# Side-chain replacements in a minibinder against FtsE

The target is FtsE, a bacterial ATP-binding protein involved in cell division.

Target sequence: MIVIDSVDKTYHLKGNDVEALKKVSLTIEDGTIYGVIGYSGAGKSTLVRCINLLEVPDSGSITVNGTQLTWHDSEGNFHRKTNHEMKKVRRGIGMIFQHFNLLDRSTVFDNVAYPLKYNGLKKEEIEARVTELLELVDLSDKRNVYPSQLSGGQKQRVAIARALANNPKVLLSDEATSALDPEATASILNLLKELNKKLGLTIIIITHEMSVIKSICHRVAVMEKGRVVEEGDVYSIFAEPKQEITKKFIASQSSLAKVSTLVNDPLVNNPAEGGRLIKLTFLKNSVGESLISLVSQKFNVRLNIVLANVEMIQDSPLGEIIVVIKGEEKNIDAAIAHFAEQKVKVTELEAN

Starting minibinder, 82 residues: SRRERDERRVFRILRLRLTLALYYGKEEEDVQAALREALSDIRNEGLEGAFTPSHARAVSRFFRAYREGGSSRARFAALRMS

Here is the predicted structure of the unmutated complex.
């Protein structure tokens, strides 16, 4: 379990201080795929690098699998593990870099073996371990090739095998898919998901892409300007985002232009009739169409369906129906209140 | 230009080797060995002519940072190799 408690970090740059982390607190349970999302400058990379003390926080406590890396004593004085003490700790933490960081003049085998050369292992032990790792990432047939002979996805599989070399319990992934095409991205995310299941790994994923969070993460922290502004399970974050930045990340996957186009199509909606554009969110979606018909009759309103979609998030369905609701304003208000009583989330949208 | 591209390549080789040694190495000797390996890579790629005083100063700043502040300070110096 990774426990981060009230961690601060400020960089003192020429002419400017940058508050990279501001009282950051997170708990990451064992075996969790945990996402950290935010825009550039939000503090995500600084946070992840504090977990293995490649960055030393100014204050706060960090505990990784029961081992304190930073802490305050009973008098409030800040302490940290030394660089030497951290070498052993870092062997339990694998790191996957955005740009692979492969040695171009070393074979796949030698790249995967790189972490092992510092452990005093016999040649035979290194051979056996690397062979096992290449099987885990489906690269046994590439052991003697060089990185220039690999696709971006294959390079990242080598980097993942290298990160696993010391048999870590934790993997840190710093935007590992951002340099990959969509097919390679899907393949790498599936590999990480399999490794989480097979090895019980705790995986921390740094990304600016909500699609990555949706694809494999169990929980997510949203960072803005050095703070965690929203945190929870991925399903709840998608179903009920609370912060504007979270809504913005989710909206980057929605087709708001499609909604605007469809709302203005006379086969879908007559704008002269007025109405309000609303989104109905069904958490354990079953029969949203039946409820729409019932509400239409009971409150004397008309609900024109613009778009209906089901998202699968963590193997749970999230149902979304976008409608234009038309009628007398009082009846519209009553209909909306009734949806809320039935535990259907109502979100009012703007049509442009 | 080719010269500017080769100089950036020299920085990338130095940064890569030193960063890996910071993460996986046990002692300063491992980091020093990584520098020697980086210089060998530079030679084997035919990049000796692209190694400048700016590269030498960056390496010097890196090792000074390492001796004063360990891996944390040295990583910051390595990231500034560009």
């Amino acid at each position: 379990m990774i426990v981060i408690d009230s961690v601060d970090k400020t960089y003192h740059l020429k002419g400017n201080d940058v508050e990279a982390l501001k009282k950051v607190s997170l708990t990451i349970e064992d075996g969790t795929i945990y996402g950290v999302i935010g825009y550039s400058g939000a503090g995500k990379s600084t946070l992840v690098r504090c977990i293995n003390l490649l960055e030393v926080p100014d204050s706060g406590s960090i505990t990784v699998n029961g081992t304190q890396l930073t802490w305050h004593d009973s008098e409030g004085n800040f302490h940290r593990k030394t660089n030497h003490e951290m070498k052993k700790v870092r062997r339990g933490i694998g790191m996957i870099f955005q740009h692979f960081n492969l040695l171009d003049r070393s074979t796949v085998f030698d790249n995967v073996a790189y972490p092992l050369k510092y452990n005093g292992l016999k040649k035979e032990e290194i051979e056996a371990r690397v062979t096992e790792l290449l099987e885990l990432v489906d690269l046994s047939d590439k052991r003697n090739v060089y990185p220039s002979q690999l696709s971006g996805g294959q390079k990242q599989r080598v980097a993942i095998a290298r990160a696993l070399a010391n048999n870590p319990k934790v993997l840190l992934s710093d935007e590992a898919t951002s340099a990959l095409d969509p097919e390679a991205t899907a393949s790498i995310l599936n590999l990480l998901k399999e490794l989480n299941k097979k090895l019980g790994l705790t995986i921390i994923i740094i990304t600016h892409e909500m699609s990555v969070i949706k694809s494999i993460c169990h929980r997510v922290a949203v960072m803005e300007k050095g703070r965690v502004v929203e945190e929870g399970d991925v399903y709840s974050i998608f179903a009920e985002p609370k912060q504007e930045i979270t809504k913005k990340f989710i909206a980057s996957q929605s087709s708001l232009a499609k909604v605007s186009t469809l709302v203005n199509d006379p086969l879908v909606n007559n704008p002269a009739e007025g109405g309000r554009l609303i989104k109905l969110t069904f958490l354990k979606n079953s029969v949203g169409e039946s409820l729409i018909s019932l509400v239409s009759q009971k409150f004397n309103v008309r609900l024109n369906i613009v778009l209906a979609n089901v998202e699968m998030i963590q193997d749970s369905p999230l149902g979304e129906i976008i409608v234009v609701i038309k009628g007398e304003e009082k009846n519209i208000d009553a209909a909306i209140a009734h949806f809320a009583e039935q535990k259907v989330k109502v979100t009012e949208l703007e049509a442009n | 230009s080719r010269r500017e591209r080769d100089e950036r390549r020299v920085f990338r080789i130095l940064r890569l080797r030193l960063t890996l040694a910071l993460y996986y190495g046990k002692e300063e000797e491992d980091v020093q060995a990584a520098l020697r390996e980086a210089l060998s890579d530079i030679r084997n790629e035919g990049l000796e002519g692209a190694f400048t005083p700016s590269h030498a100063r960056a390496v010097s700043r890196f090792f000074r940072a390492y001796r004063e502040g360990g891996s944390s300070r040295a990583r910051f110096a390595a990231l500034r190799m560009s």

The site on FtsE combines nonpolar and aromatic residues (L54, M95, F97, L103, Y114, Y118) with charged ones (R49, E55, K87, D104, R105). Each variant is made from the parent sequence, meaning the best design so far, and compared with it. All structures and effects described here come from computer models and remain untested in the laboratory.

## 1. K26Q

Problem: What does K26Q do in the loop after the binder's helix 1?

Solution: It is predicted to be neutral, so K26 stays. Lysine rests against target Y118 and hydrogen-bonds to its backbone, but lies near the positive R91. Glutamine leans on target K87 instead. Relief from repulsion may offset the lost contacts.

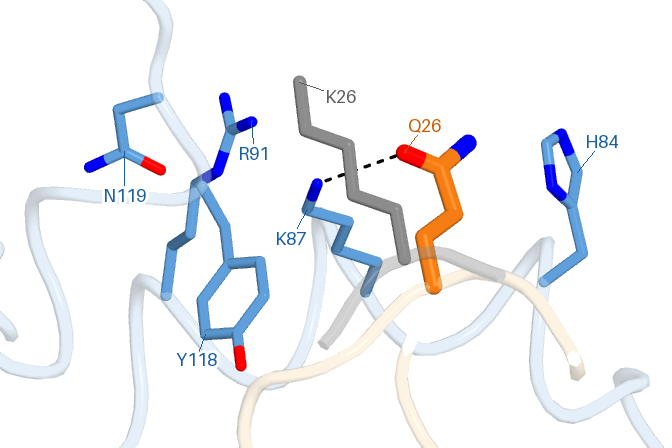
K26Q near target K87, R91 and Y118, with the old side chain gray, the new one orange and target residues blue. The close-ups each come from a single predicted structure, whose polar contacts are dashed; the text follows the consensus of the predictions, so the two can differ.

## 2. R17H

Problem: How does R17H, in helix 1, affect binding?

Solution: Predicted binding is stronger, and H17 enters the parent sequence. Both side chains lie against target L103, while binder R75 loses its packing with target R49. These contacts do not explain the gain.

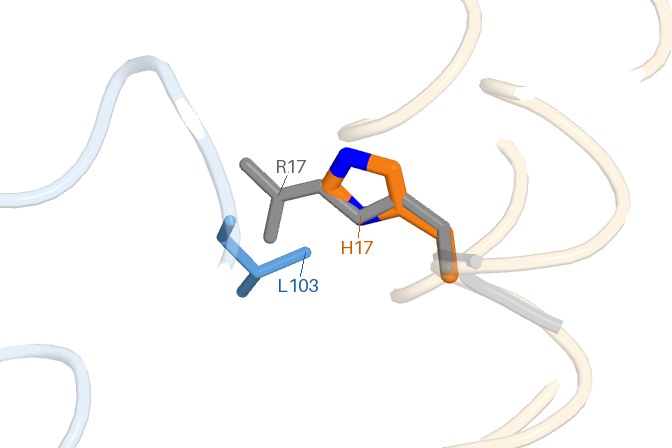
R17H beside target L103.

## 3. A34G

Problem: What follows from A34G in helix 2?

Solution: Predicted binding is about the same, and A34 remains. Alanine only grazes target Y114, and glycine makes no lasting contact, so the methyl group seems to contribute little. Elsewhere, binder R75 regains its packing with target R49.

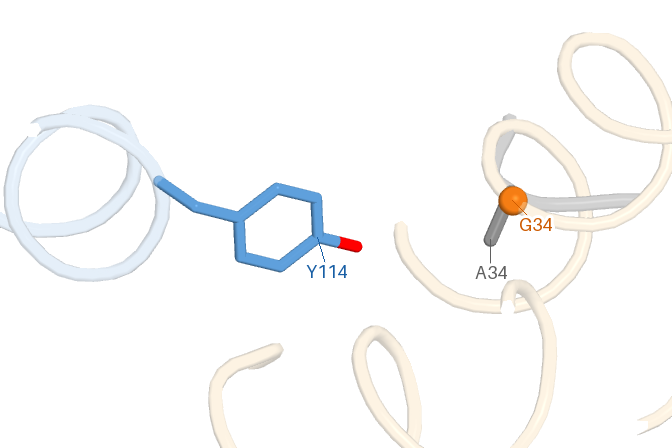
A34G beside target Y114.

## 4. S71V/F76R

Problem: How does S71V/F76R, in helix 4, compare with the parent sequence?

Solution: The variant is predicted to bind more tightly, and both replacements are kept. Position 71 trades a hydrogen bond to target K87 for packing against N83. Binder F76 has no stable partner, whereas arginine forms a salt bridge with target E55, despite the nearby positive K9. The bridge is a plausible cause, but neither replacement is tested alone.

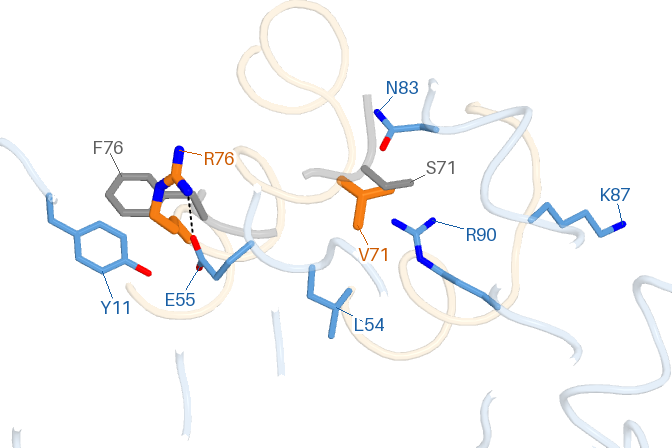
S71V/F76R with target Y11, E55, N83 and K87.

## 5. E27T

Problem: Does E27T, in the loop after helix 1, alter binding?

Solution: The replacement is predicted to be neutral and is set aside. Glutamate hydrogen-bonds to target H84, while threonine merely brushes target K87. That hydrogen bond appears dispensable.

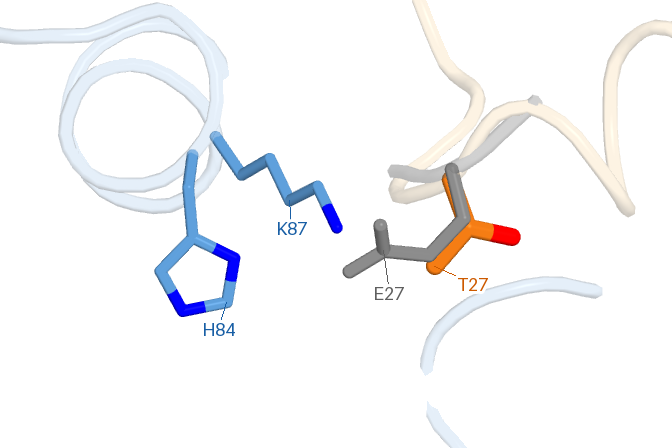
E27T with target H84 and K87.

## 6. L16V

Problem: What is the effect of L16V in helix 1?

Solution: It is predicted to be beneficial and is carried forward. Like leucine, valine sits against target N101 and L103. Elsewhere, binder R12 gains a salt bridge with target D104, and binder Y23 a hydrogen bond to target N52. The shorter side chain may let the helix settle more favorably.

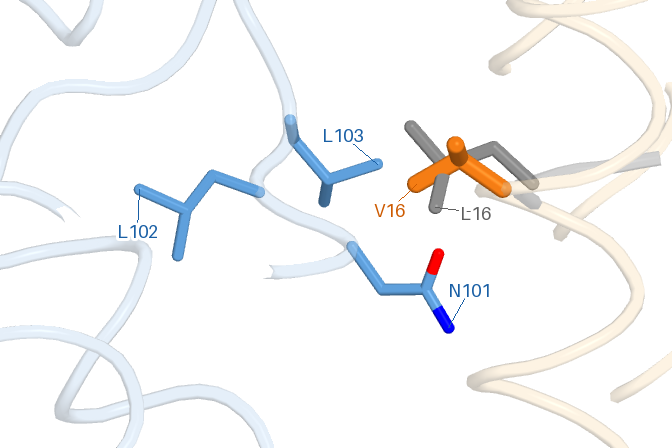
L16V with target N101, L102 and L103.

## 7. L20M/R75V

Problem: What happens with L20M/R75V, in helices 1 and 4?

Solution: Predicted binding hardly changes, so neither is kept. Position 20 retains target Y114 and exchanges L103 for R162. Valine at 75 retains only target L54, shedding both the E55 salt bridge and the like-charge contact with R49.

Binder T19 gains contact with target F97, but binder E37 loses its salt bridge to target K117, and binder S72 its hydrogen bond to target L54. Gains and losses may cancel.

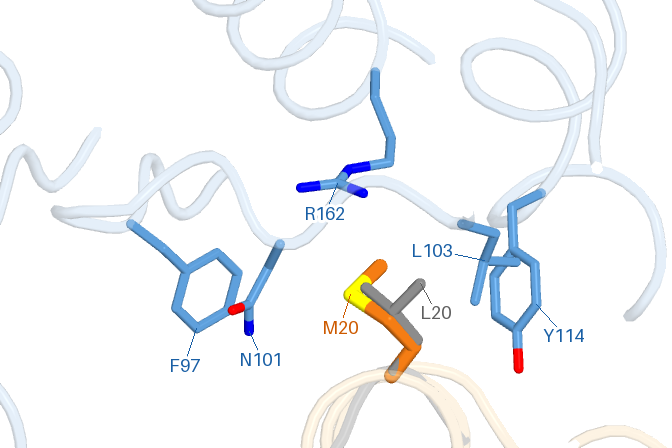
L20M with target L103, Y114 and R162.

## 8. R75Y

Problem: How does R75Y fare in helix 4?

Solution: This variant is predicted to bind more tightly and becomes the parent sequence. Arginine pairs with target E55 but presses against the positive R49. Tyrosine gives up that bridge, still lies along target R49 and L54, and reaches F97. A large, uncharged ring probably suits this partly nonpolar patch.

Binder T19, L20 and Y23 also gain packing with target F97, R162 and N52, respectively. Binder K26 and E37 let go of target K87 and K117.

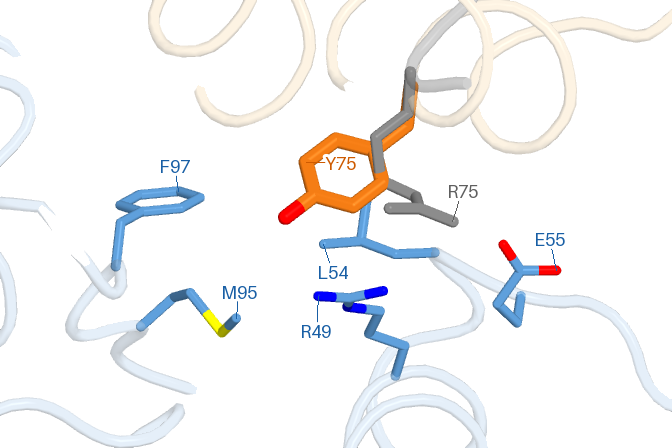
R75Y with target R49, L54, E55 and F97.

## 9. S72A

Problem: What does S72A do in helix 4?

Solution: Predicted binding is essentially unchanged, and S72 stays. Serine hydrogen-bonds to the backbone of target L54, whereas alanine only skims L53 through V56. Binder Y23 and R76 also lose packing with target F97 and Y11, respectively. None of these contacts appears essential.

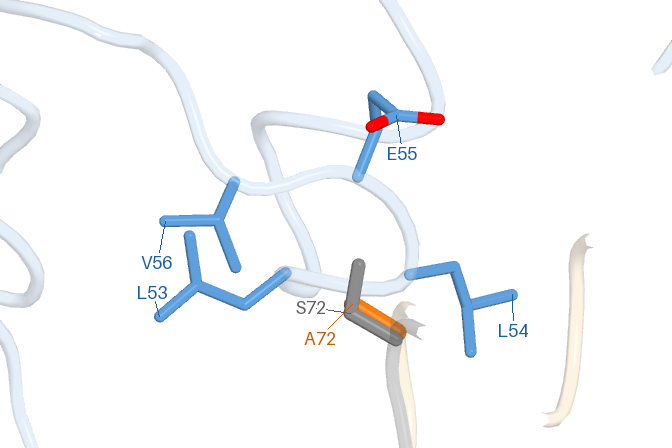
S72A with target L53, L54, E55 and V56.

## 10. R9L/V71R

Problem: How does R9L/V71R, in helices 1 and 4, affect binding?

Solution: Predicted binding is weaker, and the parent sequence stands. Leucine cannot maintain the salt bridge from binder R9 to target D104. Binder V71 touches the target only lightly in this parent; arginine there meets target N83 but brings positive charge near R90. Either replacement could be responsible.

Binder L20 also loses target R162, and binder G25 its hydrogen bond to target K87. New contacts from binder K26 and E45 to target K87 and R105 apparently do not compensate.

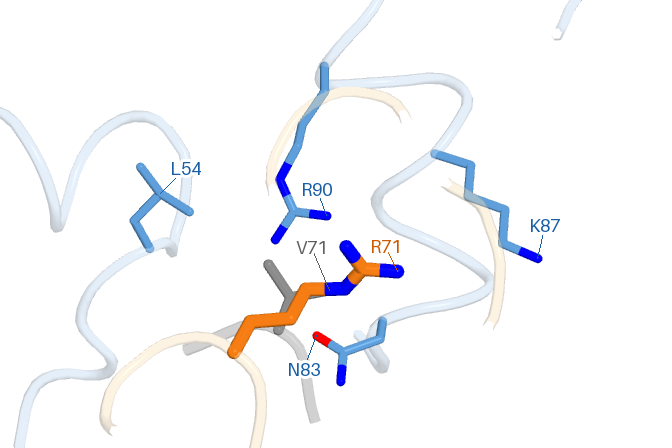
V71R with target L54, N83, K87 and R90.

## 11. G25M/Y75I

Problem: What follows from G25M/Y75I, in the loop after helix 1 and in helix 4?

Solution: The pair is predicted to be deleterious and is dropped. Methionine loses glycine's backbone hydrogen bond to target K87, and binder K26 shifts its hydrogen bonding from target Y118 to K87. Isoleucine holds target L54 but misses R49 and F97. The cost may come from the altered loop, the missing ring or both.

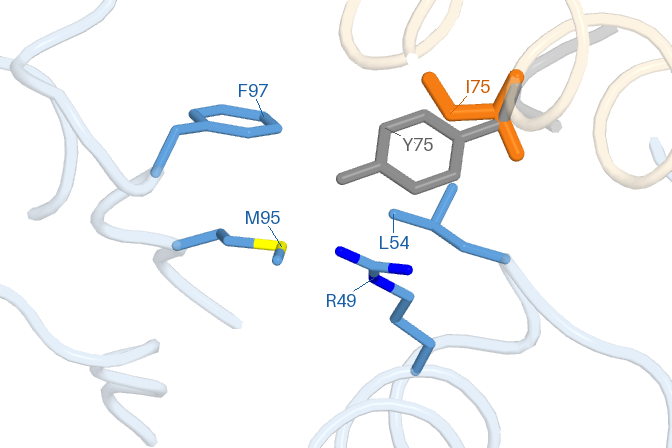
Y75I with target R49, L54, M95 and F97.

## 12. H17I/Y75M

Problem: How does H17I/Y75M, in helices 1 and 4, fare?

Solution: The variant is predicted to bind more weakly and is not kept. Isoleucine preserves histidine's contact with target L103, while methionine retains target L54 without R49 or F97. Binder T19 swaps target F97 for a hydrogen bond to N101, binder N44 leaves target R105, and binder K26 nears the positive target R91. Losing the ring is a plausible cause, though H17I may contribute.

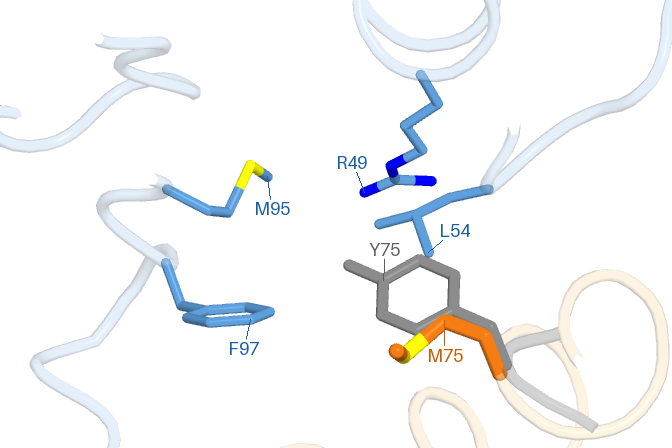
Y75M with target R49, L54, M95 and F97.

## 13. T19R/L79Q

Problem: What is the effect of T19R/L79Q, in helices 1 and 4?

Solution: It is predicted to be neutral, leaving the parent sequence unchanged. Position 19 exchanges packing against target F97 for a hydrogen bond to N101, perhaps an even trade. Position 79 stays at the fringe, near target R49. Binder R76 loses target Y11, and binder K26 approaches target R91.

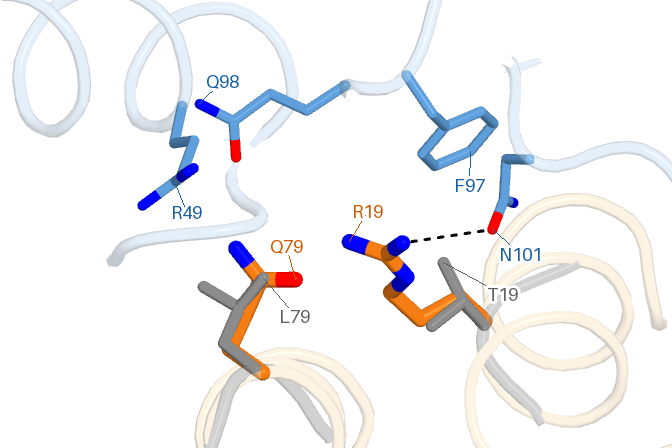
T19R/L79Q with target R49, F97, Q98 and N101.

## 14. L22E

Problem: Does L22E, in helix 1, alter binding?

Solution: Predicted binding is weaker, so L22 stays. Both residues hydrogen-bond through their backbone to target K87, so the direct contact offers no explanation. Binder K26 moves near the like-charged target R91, but it also does so in the neutral variant 13.

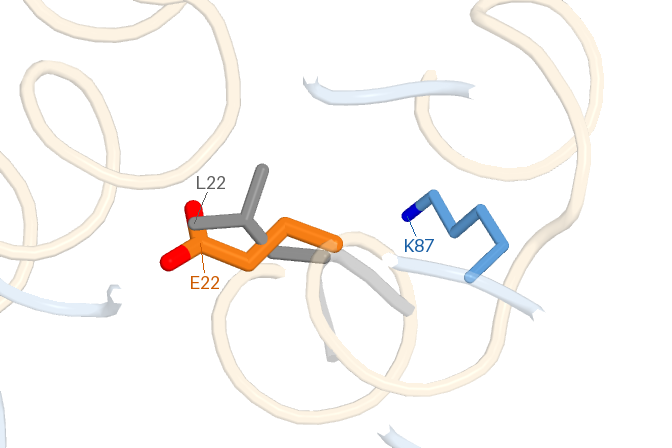
L22E beside target K87.

## The best design and what FtsE wants

Variant 8, carrying L16V/R17H/S71V/R75Y/F76R, is the best overall and is predicted to bind far more tightly than the start.

Final sequence: SRRERDERRVFRILRVHLTLALYYGKEEEDVQAALREALSDIRNEGLEGAFTPSHARAVSRFFRAYREGGVSRAYRAALRMS

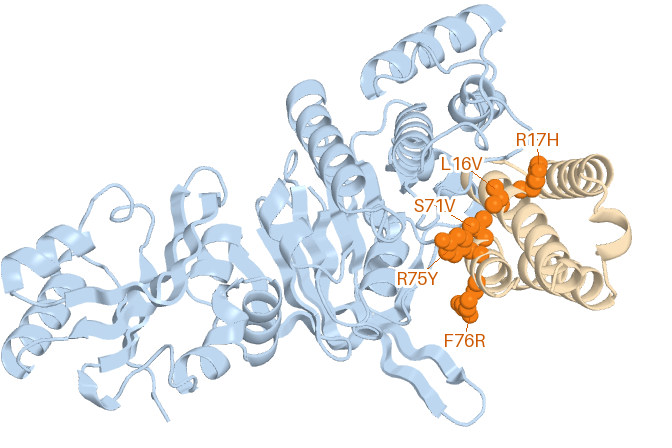
The final complex, with the target pale blue, the binder pale orange and side chains that differ from the start as orange spheres.

Binder helix 1 carries much of the modelled interface. Its V16, H17 and L20 cover target L103, its Y23 lies against target L54, R90 and M95, and its Y24 meets target Y114, P115 and Y118, although neither tyrosine is varied. Binder R9 and R12 pair with target D104.

The predictions favor compact, nonpolar valine at binder position 16, histidine over arginine at 17, and an aromatic tyrosine at 75 that spans target R49, L54 and F97. They also favor valine at 71 together with an arginine at 76 that reaches target E55. Binder positions 26, 27, 34 and 72 tolerate the replacements tried. The predictions argue against glutamate at 22 and against R9L/V71R, G25M/Y75I and H17I/Y75M, each judged only as a pair.